Designing a minibinder against a DUF1934 protein

The starting design was a helical minibinder of 75 residues, and the model could not place it confidently on its target, a DUF1934 domain-containing protein from Fructilactobacillus fructivorans.

Target sequence: MTENEKTKKVQVEISTEINQDGNVERHHFEENGQLVTINGNRYLRYVEHVTGQPDVPVTYRIGKDSIRLTRAGENHLELHFKPNETIEDLYRTPYGNLKIGAHTTSIKQSKDAQTGLEIIEINYELYTNGQKVGDYRVKLQFKC

Starting binder sequence: MRFLERLRRLARRNPALRILVRILERKIKRVGEDGDDDESLERVVAELLRDVHPEVRGVVRFLFRQVLRELRRRR

In silico complex, binder last:
């Protein structure tokens, strides 16, 4: 089992749509990253670059039935996505922690056999202190 | 000064707001500390929101609206 780790360079596109209080925001990032496969689990890793801000390492752990997002900047965000479940996590900051929750409504995955383009779409509702913040759609597109 | 004191008092009674208040204190200097109305605070929050990831931005915006509701009820 010594060769169960594989690392591939990928180009990643990340699109986020947020619907909060009737307002829709859309964001798009393009980054170079890595897809690391360890014993059947896939880790999509990239560093988010925003002008005027520190770089933020981002990891999506893509499992069979769930996805975990980790953003490890000055503030630490962790979200767990499992279809039809609400999972609470902490948003950690130097000034304290916020309890947040993600209720995942769907995770959609597809891969084009000809191009190798993989698309993962996560739809979820975000909560803090039991109150809904908004509806989120995240679309990851990556190709090796 | 008066606005920040009200914010800090609110934060003492509501732990979820303490983080927001601390973040806001860092940004208020950039907009002008003598602003004591909702428009001045909205400018500070708008600048804060440009600096955060969209997922966190929604939470910050939501918490800020809770702060405004509390401050308006306590006048």
């Amino acid at each position: 089992m010594t060769e169960n780790e594989k690392t591939k360079k990928v180009q990643v596109e990340i699109s986020t749509e947020i619907n909060q209080d009737g307002n829709v925001e859309r964001h798009h990032f393009e980054e170079n990253g890595q897809l690391v496969t360890i014993n059947g689990n896939r880790y999509l890793r990239y560093v988010e670059h925003v002008t005027g801000q520190p770089d933020v390492p981002v990891t999506y752990r893509i499992g069979k039935d769930s996805i975990r997002l980790t953003r490890a900047g000055e503030n630490h965000l962790e979200l767990h996505f499992k279809p039809n479940e609400t999972i609470e996590d902490l948003y950690r900051t130097p000034y304290g922690n916020l309890k947040i929750g993600a209720h995942t409504t769907s995770i959609k995955q597809s891969k084009d056999a000809q191009t190798g383009l993989e698309i993962i779409e996560i739809n979820y509702e975000l909560y803090t202190n039991g109150q809904k913040v908004g509806d989120y759609r995240v679309k990851l597109q990556f190709k090796c | 000064m008066r606005f920040l004191e009200r914010l800090r008092r609110l934060a003492r009674r509501n732990p979820a707001l303490r983080i927001l208040v601390r973040i806001l204190e860092r940004k208020i200097k950039r907009v002008g500390e003598d602003g004591d109305d909702d428009e001045s605070l909205e400018r500070v929050v708008a600048e804060l929101l440009r600096d955060v990831h969209p997922e966190v931005r929604g939470v910050v915006r939501f918490l800020f609206r809770q702060v405004l509701r509390e401050l308006r009820r306590r006048r």

All structures and binding outcomes here were computed, and none was measured. Each variant introduced mutations into the best binder so far, the incumbent, and was compared with it. Mutations were carried forward only when a variant became the incumbent.

Mutating alanine 46 to leucine, in the binder's third helix, left the ranking about the same. The pose remained uncertain, so the larger side chain could not be tied to any contact.

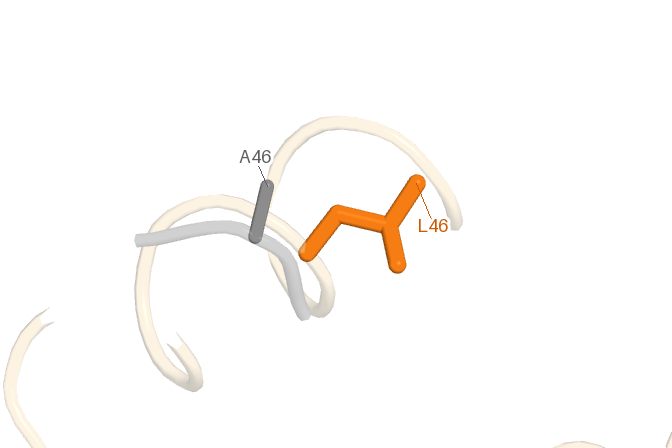
Alanine 46 to leucine, with the old side chain gray and the new one orange; target residues, blue in the close-ups, are too distant to be drawn here. Dashes in these pictures mark polar contacts in a single prediction; the text goes by what most predictions agree on, which may be fewer bonds.

Alanine 16 to methionine, in the second helix, also scored level with the start. A longer, flexible hydrophobic side chain did not settle the binder's placement.

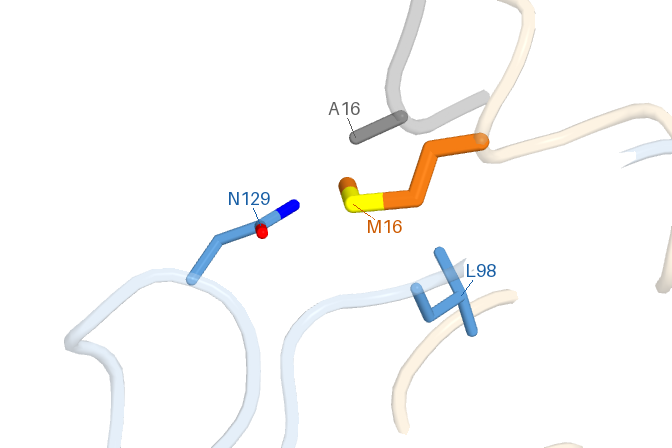
Alanine 16 to methionine, with target Leu98 and Asn129.

Glutamate 55 to lysine gave a poorer predicted binder. This reversed a charge in the loop before the fourth helix, but without a reliable pose, no contact could explain the loss.

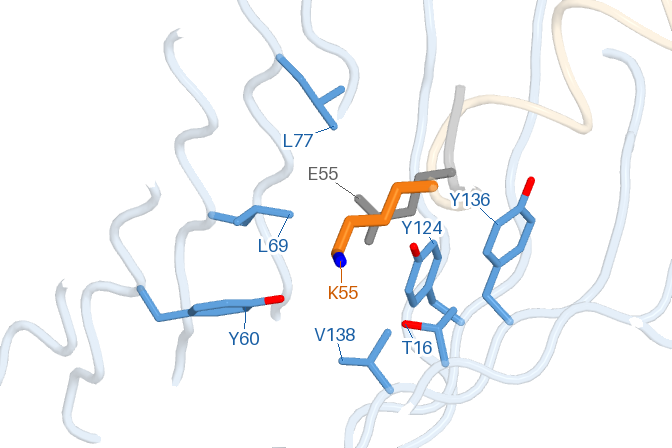
Glutamate 55 to lysine, with target residues including Leu69, Leu77, Tyr124 and Tyr136.

Phenylalanine 62 to tyrosine, in the fourth helix, scored above the start and became the incumbent. The binder now had a confident pose, with its Tyr62 resting against target Thr128, Gln131 and Val133. The added hydroxyl may have suited this partly polar patch better than a wholly nonpolar side chain did.

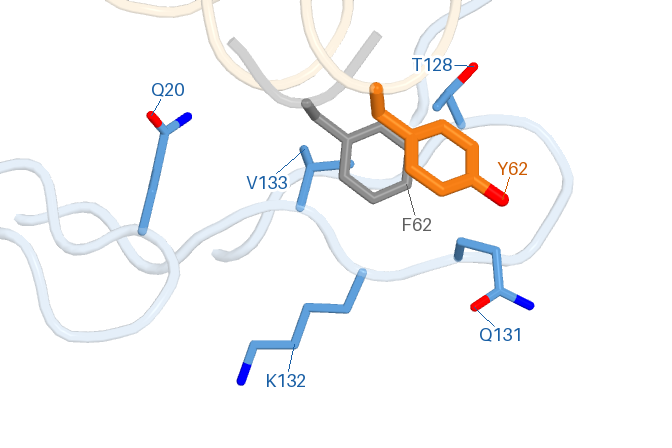
Phenylalanine 62 to tyrosine, with target Thr128, Gln131 and Val133.

Isoleucine 23 to methionine, in the second helix, ranked higher and was kept. Isoleucine had touched target Tyr95, Gly96 and Leu98, whereas methionine lay against Thr93 and Tyr95. Binder Ile19 picked up target Leu98, and binder Arg22 hydrogen-bonded to the backbone of target Tyr95, although binder Arg30 lost its bond to that tyrosine. The unbranched side chain perhaps let the helix settle more comfortably.

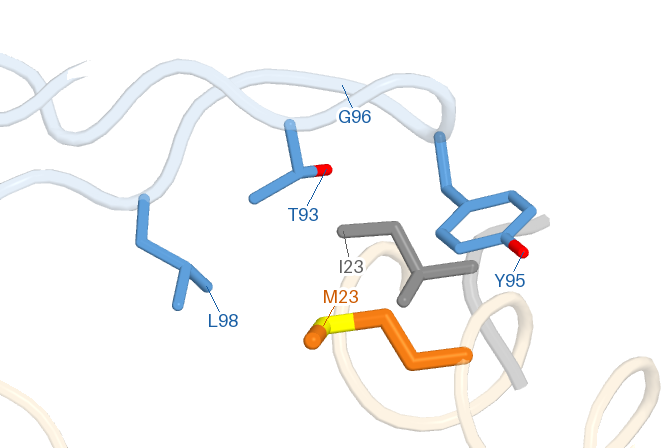
Isoleucine 23 to methionine, with target Thr93, Tyr95, Gly96 and Leu98.

With valine 59 to alanine, in the fourth helix, the design was less likely to bind, by the model. Alanine kept valine's partners, target Ile100, Leu126 and Thr128. Elsewhere, new contacts formed, but binder Arg22, Asp51 and His53 lost hydrogen bonds. The cost may have come from that rearrangement as much as from the smaller side chain.

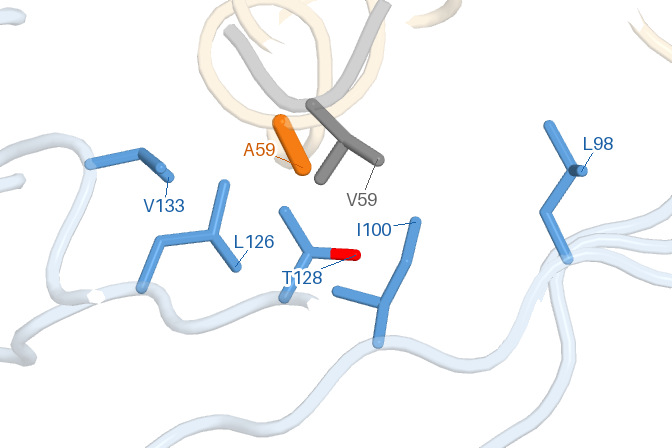
Valine 59 to alanine, with target Ile100, Leu126 and Thr128.

Aspartate 51 to glutamate, at the end of the third helix, scored below the incumbent. A backbone hydrogen bond to target Asn75 gave way to a glancing contact with Gln53, and binder His53 lost its hold on target Ala72 and Asn75. Since the charge was unchanged, the extra length may have disturbed the neighboring loop.

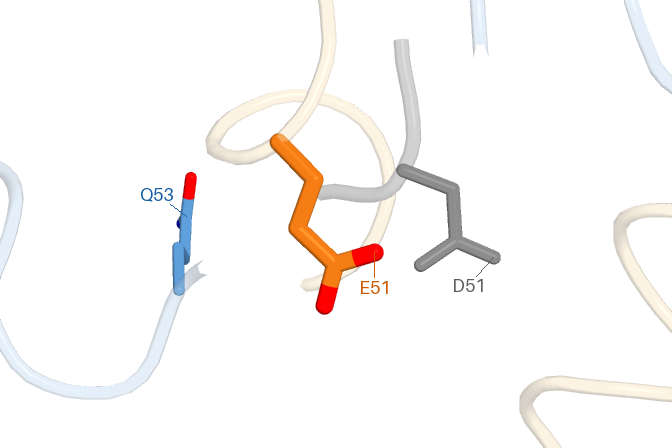
Aspartate 51 to glutamate, with target Gln53.

Isoleucine 19 to alanine, histidine 53 to proline and glycine 58 to alanine together made a better predicted binder, which became the incumbent. Binder Ala19 lay against target Tyr95 and Gly96, giving up Leu98. Proline lost histidine's hydrogen bonds but still packed against target Arg71, Leu77 and Tyr91. Binder Ala58 kept its backbone bond to target Gln20, added one to Tyr136, and touched Val133 and Tyr136. Proline restricts a loop and alanine stabilizes a helix relative to glycine, so stiffening may have helped, but no mutation could be credited alone.

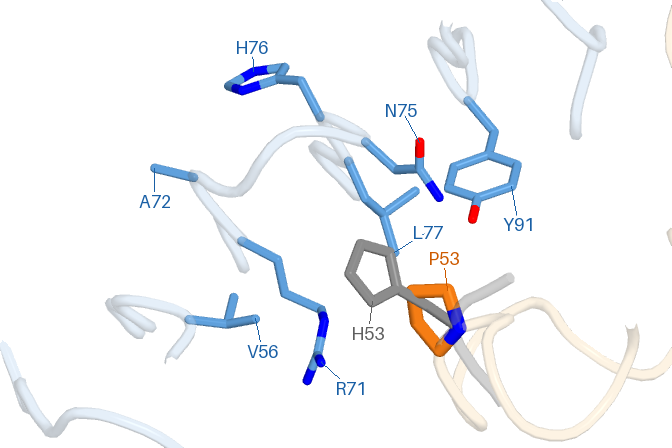
Histidine 53 to proline, with target Arg71, Ala72, Asn75, Leu77 and Tyr91.

Arginine 50 to alanine, in the third helix, made little difference to the ranking. The hydrogen bond to target Gln53 came from the binder's backbone and survived, suggesting that the long side chain was dispensable.

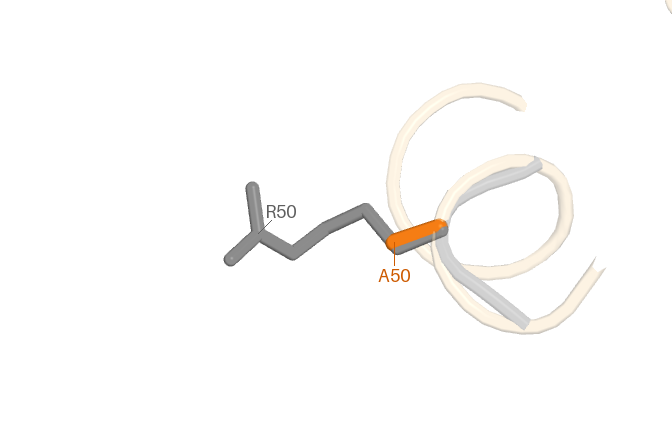
Arginine 50 to alanine, with no target residue near enough to be drawn.

Alanine 16 to phenylalanine, arginine 22 to asparagine and arginine 26 to histidine, all in the second helix, scored about even with the incumbent. Binder Phe16 only grazed target Asn129. Binder Asn22 preserved arginine's contacts with target Tyr95, including the bond to its backbone, while binder His26 kept its packing there and added a hydrogen bond. That tyrosine apparently accepted varied neighbors.

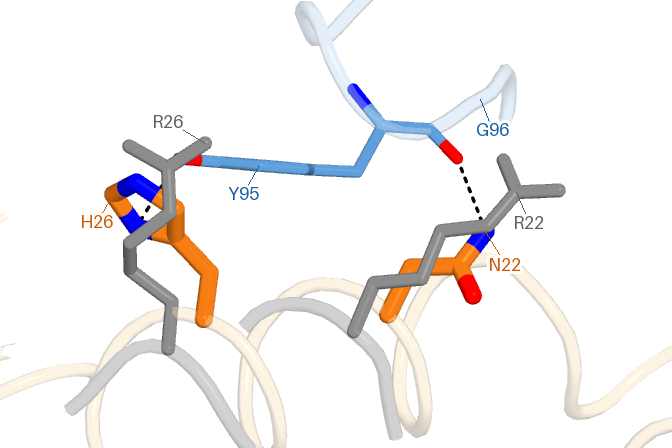
Arginine 22 to asparagine and arginine 26 to histidine, with target Tyr95 and Gly96.

Tyrosine 62 to glutamate ranked neither higher nor lower. Glutamate retained the contact with target Val133 but lost Thr128 and Gln131. In this incumbent the ring seemed unnecessary, and another side chain with a polar tip could serve.

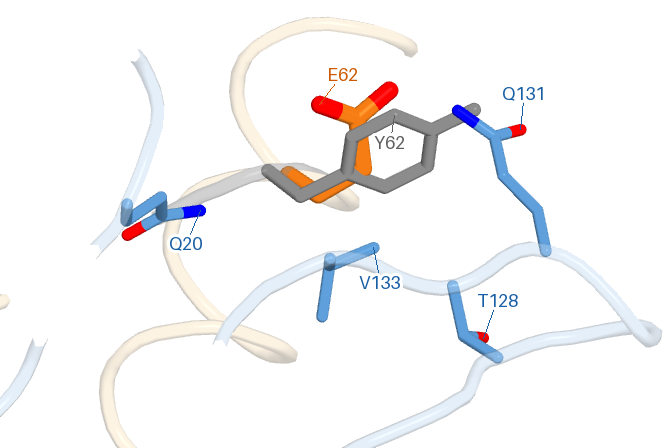
Tyrosine 62 to glutamate, with target Thr128, Gln131 and Val133.

Arginine 26 to tryptophan was about as likely to bind as the incumbent, by the model. Both side chains leaned on target Tyr95, and the large aromatic ring found no additional partner.

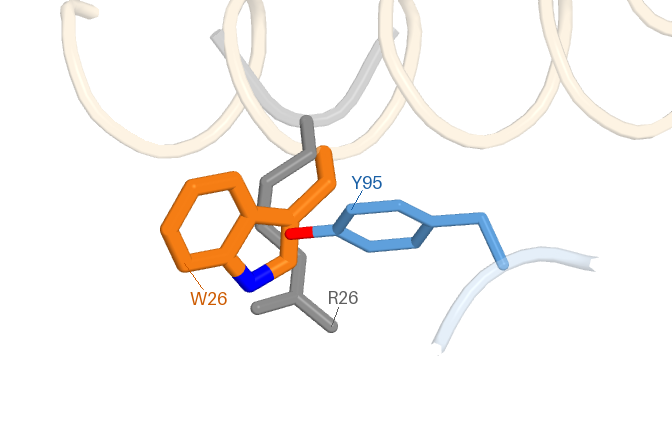
Arginine 26 to tryptophan, with target Tyr95.

Arginine 57 to asparagine, valine 59 to tyrosine and tyrosine 62 to histidine produced a far poorer predicted binder. At position 57, the short, neutral asparagine lost the salt bridge to target Glu25 and hydrogen bonds to His27 and Tyr136. Binder Tyr59 left target Leu126 and Val133 for Leu98 and the backbone of Lys99, and binder His62 kept only Val133. Lost polar anchoring and crowding at 59 were both plausible causes, but could not be separated.

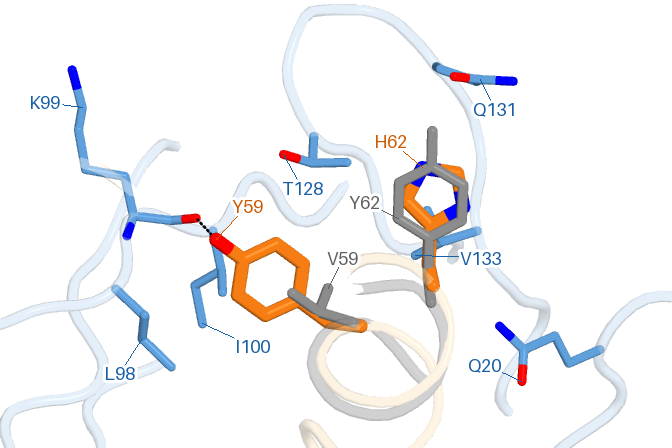
Valine 59 to tyrosine and tyrosine 62 to histidine, with target Leu98, Lys99, Ile100, Thr128 and Val133.

Arginine 57 to lysine held level with the incumbent. Lysine lost the hydrogen bond to target His27 but maintained the salt bridge to Glu25 and the backbone bond to Tyr136. A long, positive side chain appeared to be enough.

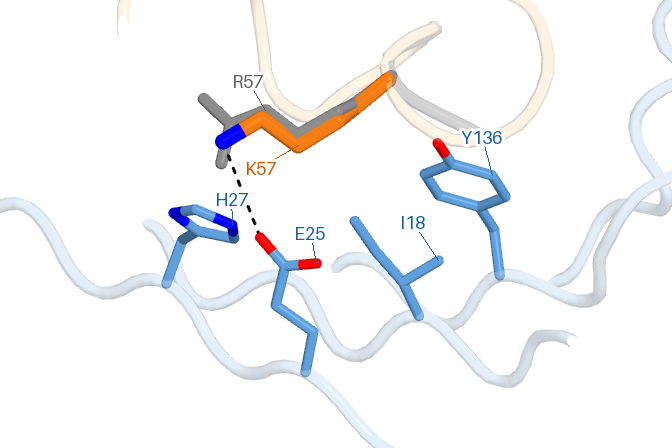
Arginine 57 to lysine, with target Glu25, His27 and Tyr136.

Aspartate 34 to isoleucine, valine 52 to leucine and valine 59 to alanine left the ranking essentially unchanged. Loop position 34 stayed clear of the target, and binder Leu52 touched target Tyr91 as valine had. Binder Ala59 retained Thr128 but lost Ile100, Leu126 and Val133 on the target. New packing of binder Glu55 against target Leu77 and Leu79 may have compensated.

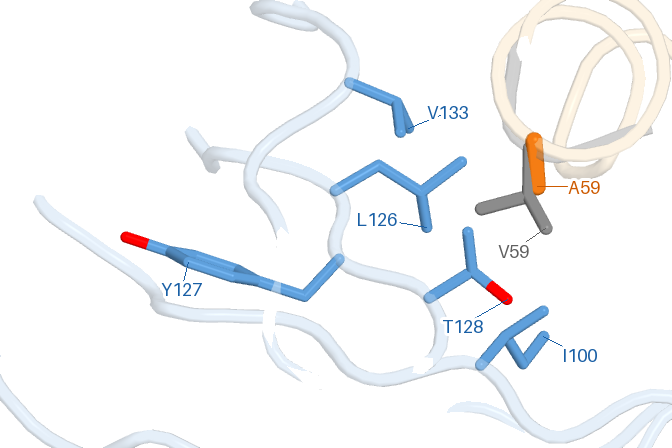
Valine 59 to alanine, with target Ile100, Leu126, Thr128 and Val133.

The variant combining alanine 19 to arginine, valine 52 to asparagine and leucine 63 to aspartate scored far below the incumbent. The pose shifted, and binder Arg19 lost alanine's fit against target Tyr95 and Gly96. Binder Asp63, in the fourth helix, no longer packed against target Leu98, while binder Asn52 gained a hydrogen bond to target Tyr91. Putting charges where nonpolar side chains had met the target was probably costly, though neither was tested alone.

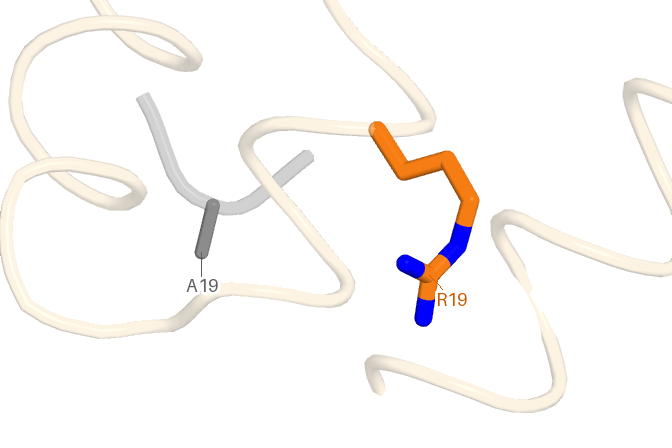
Alanine 19 to arginine, with the old binder laid onto the new pose and no target residue near enough to be drawn.

Glutamate 42 to arginine, aspartate 51 to glutamate and leucine 68 to valine ranked alongside the incumbent. Positions 42 and 68, in the third and fourth helices, made no lasting target contact either way. Binder Glu51 lost aspartate's hydrogen bond to target Gln53 without evident cost, so this mutation's earlier penalty seemed to depend on context.

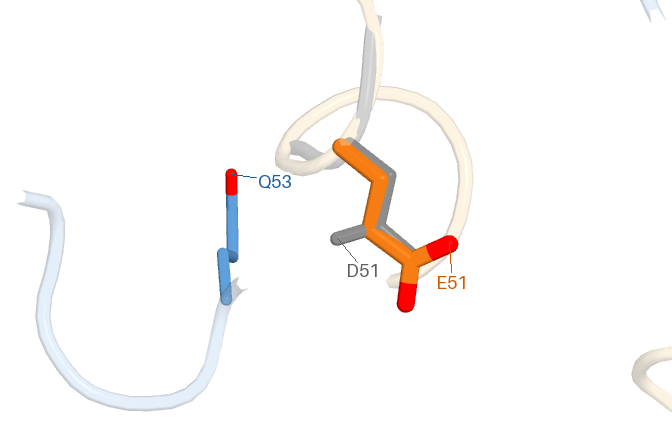
Aspartate 51 to glutamate, with target Gln53.

Arginine 50 to glutamine, aspartate 51 to asparagine and arginine 61 to lysine scored much the same as the incumbent. Binder Gln50 merely brushed target Gln53, while binder Asn51 kept a hydrogen bond to it. In the fourth helix, Lys61 lost arginine's contacts with target Gln20 but preserved the salt bridge to Glu25. Binder Arg57 lost its own bridge, suggesting some redundancy between these positive charges.

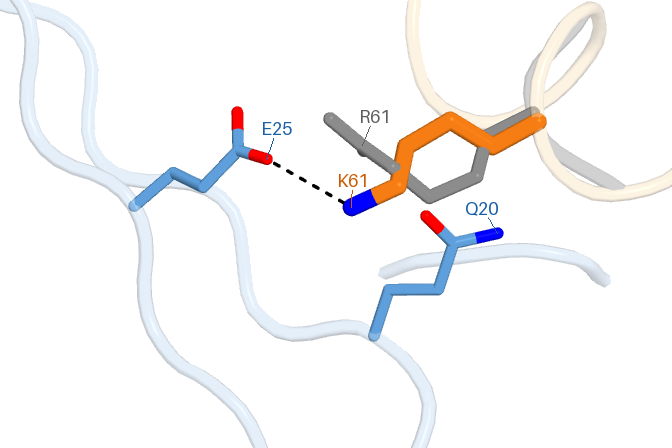
Arginine 61 to lysine, with target Gln20 and Glu25.

Aspartate 51 to glutamate, valine 59 to alanine and valine 60 to phenylalanine ranked higher and became the incumbent. Binder Glu51 again only grazed target Gln53, and binder Ala59 kept target Leu126 and Thr128 while losing Ile100 and Val133. Binder Phe60 spanned target Tyr91 and Leu98, where valine had reached only Tyr91. Elsewhere, binder Arg26 gained a salt bridge to target Glu74, and binder Leu63 moved from target Leu98 to Thr128. The other mutations had brought no gain before, making phenylalanine the likeliest contributor, perhaps helped by a smaller neighbor, but it was never isolated.

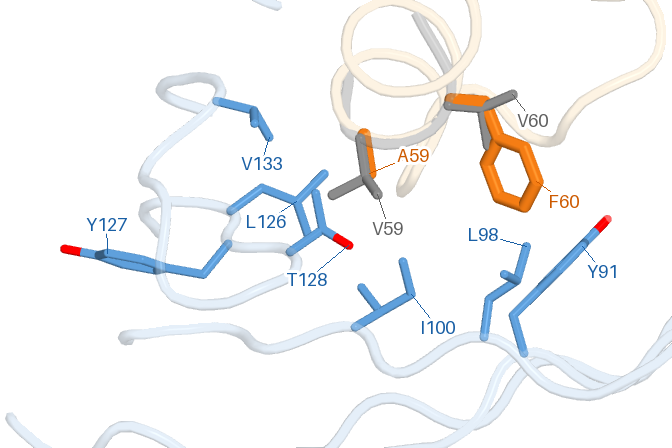
Valine 59 to alanine and valine 60 to phenylalanine, with target Tyr91, Leu98, Leu126 and Thr128.

That variant was the best overall, a far better predicted binder than the start, with a confidently modelled interface. It carried Ala19, Met23, Glu51, Pro53, Ala58, Ala59, Phe60 and Tyr62.

Final binder sequence: MRFLERLRRLARRNPALRALVRMLERKIKRVGEDGDDDESLERVVAELLREVPPEVRAAFRYLFRQVLRELRRRR

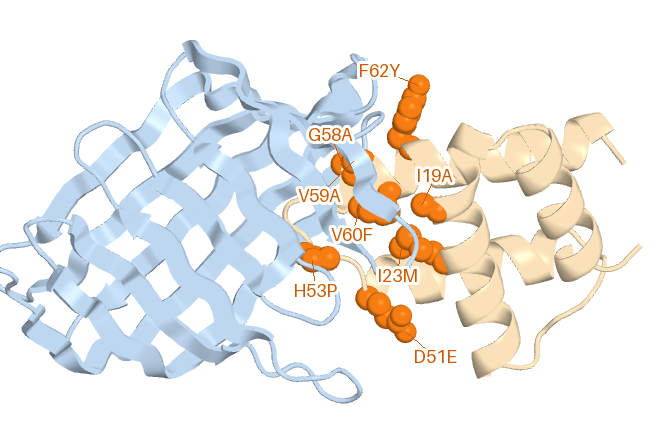
The final complex, with the target pale blue, the binder pale orange and side chains that differ from the start as orange spheres.

The predictions favored a binder that laid its loop at 53 to 56 and its fourth helix across the target's strands. Nonpolar side chains carried the center: binder Pro53 against target Arg71 and Tyr91, Val56 against Leu77, Leu79, Tyr91 and Leu126, and Phe60 against Tyr91 and Leu98. Small residues suited binder positions 58 and 59, with valine or alanine at 59 depending on context, alongside a hydrophobic residue at 63 and a polar-tipped one at 62.

Around that center, the predictions favored complementary charges: binder Glu55 by target Arg71, and arginine or lysine at binder positions 57 and 61 by target Glu25. Binder Arg65 also paired with target Asp21, and the binder's backbone bonded to target Gln20, Tyr124 and Tyr136. The second helix covered the region of target Tyr95 with Ala19 and Met23, while its positions 22 and 26 tolerated substitution.

The predictions argued against lysine at binder position 55. With less certainty, because the mutations came in groups, they also argued against a short, neutral residue at 57, a bulky ring at 59, and charges at 19 or 63.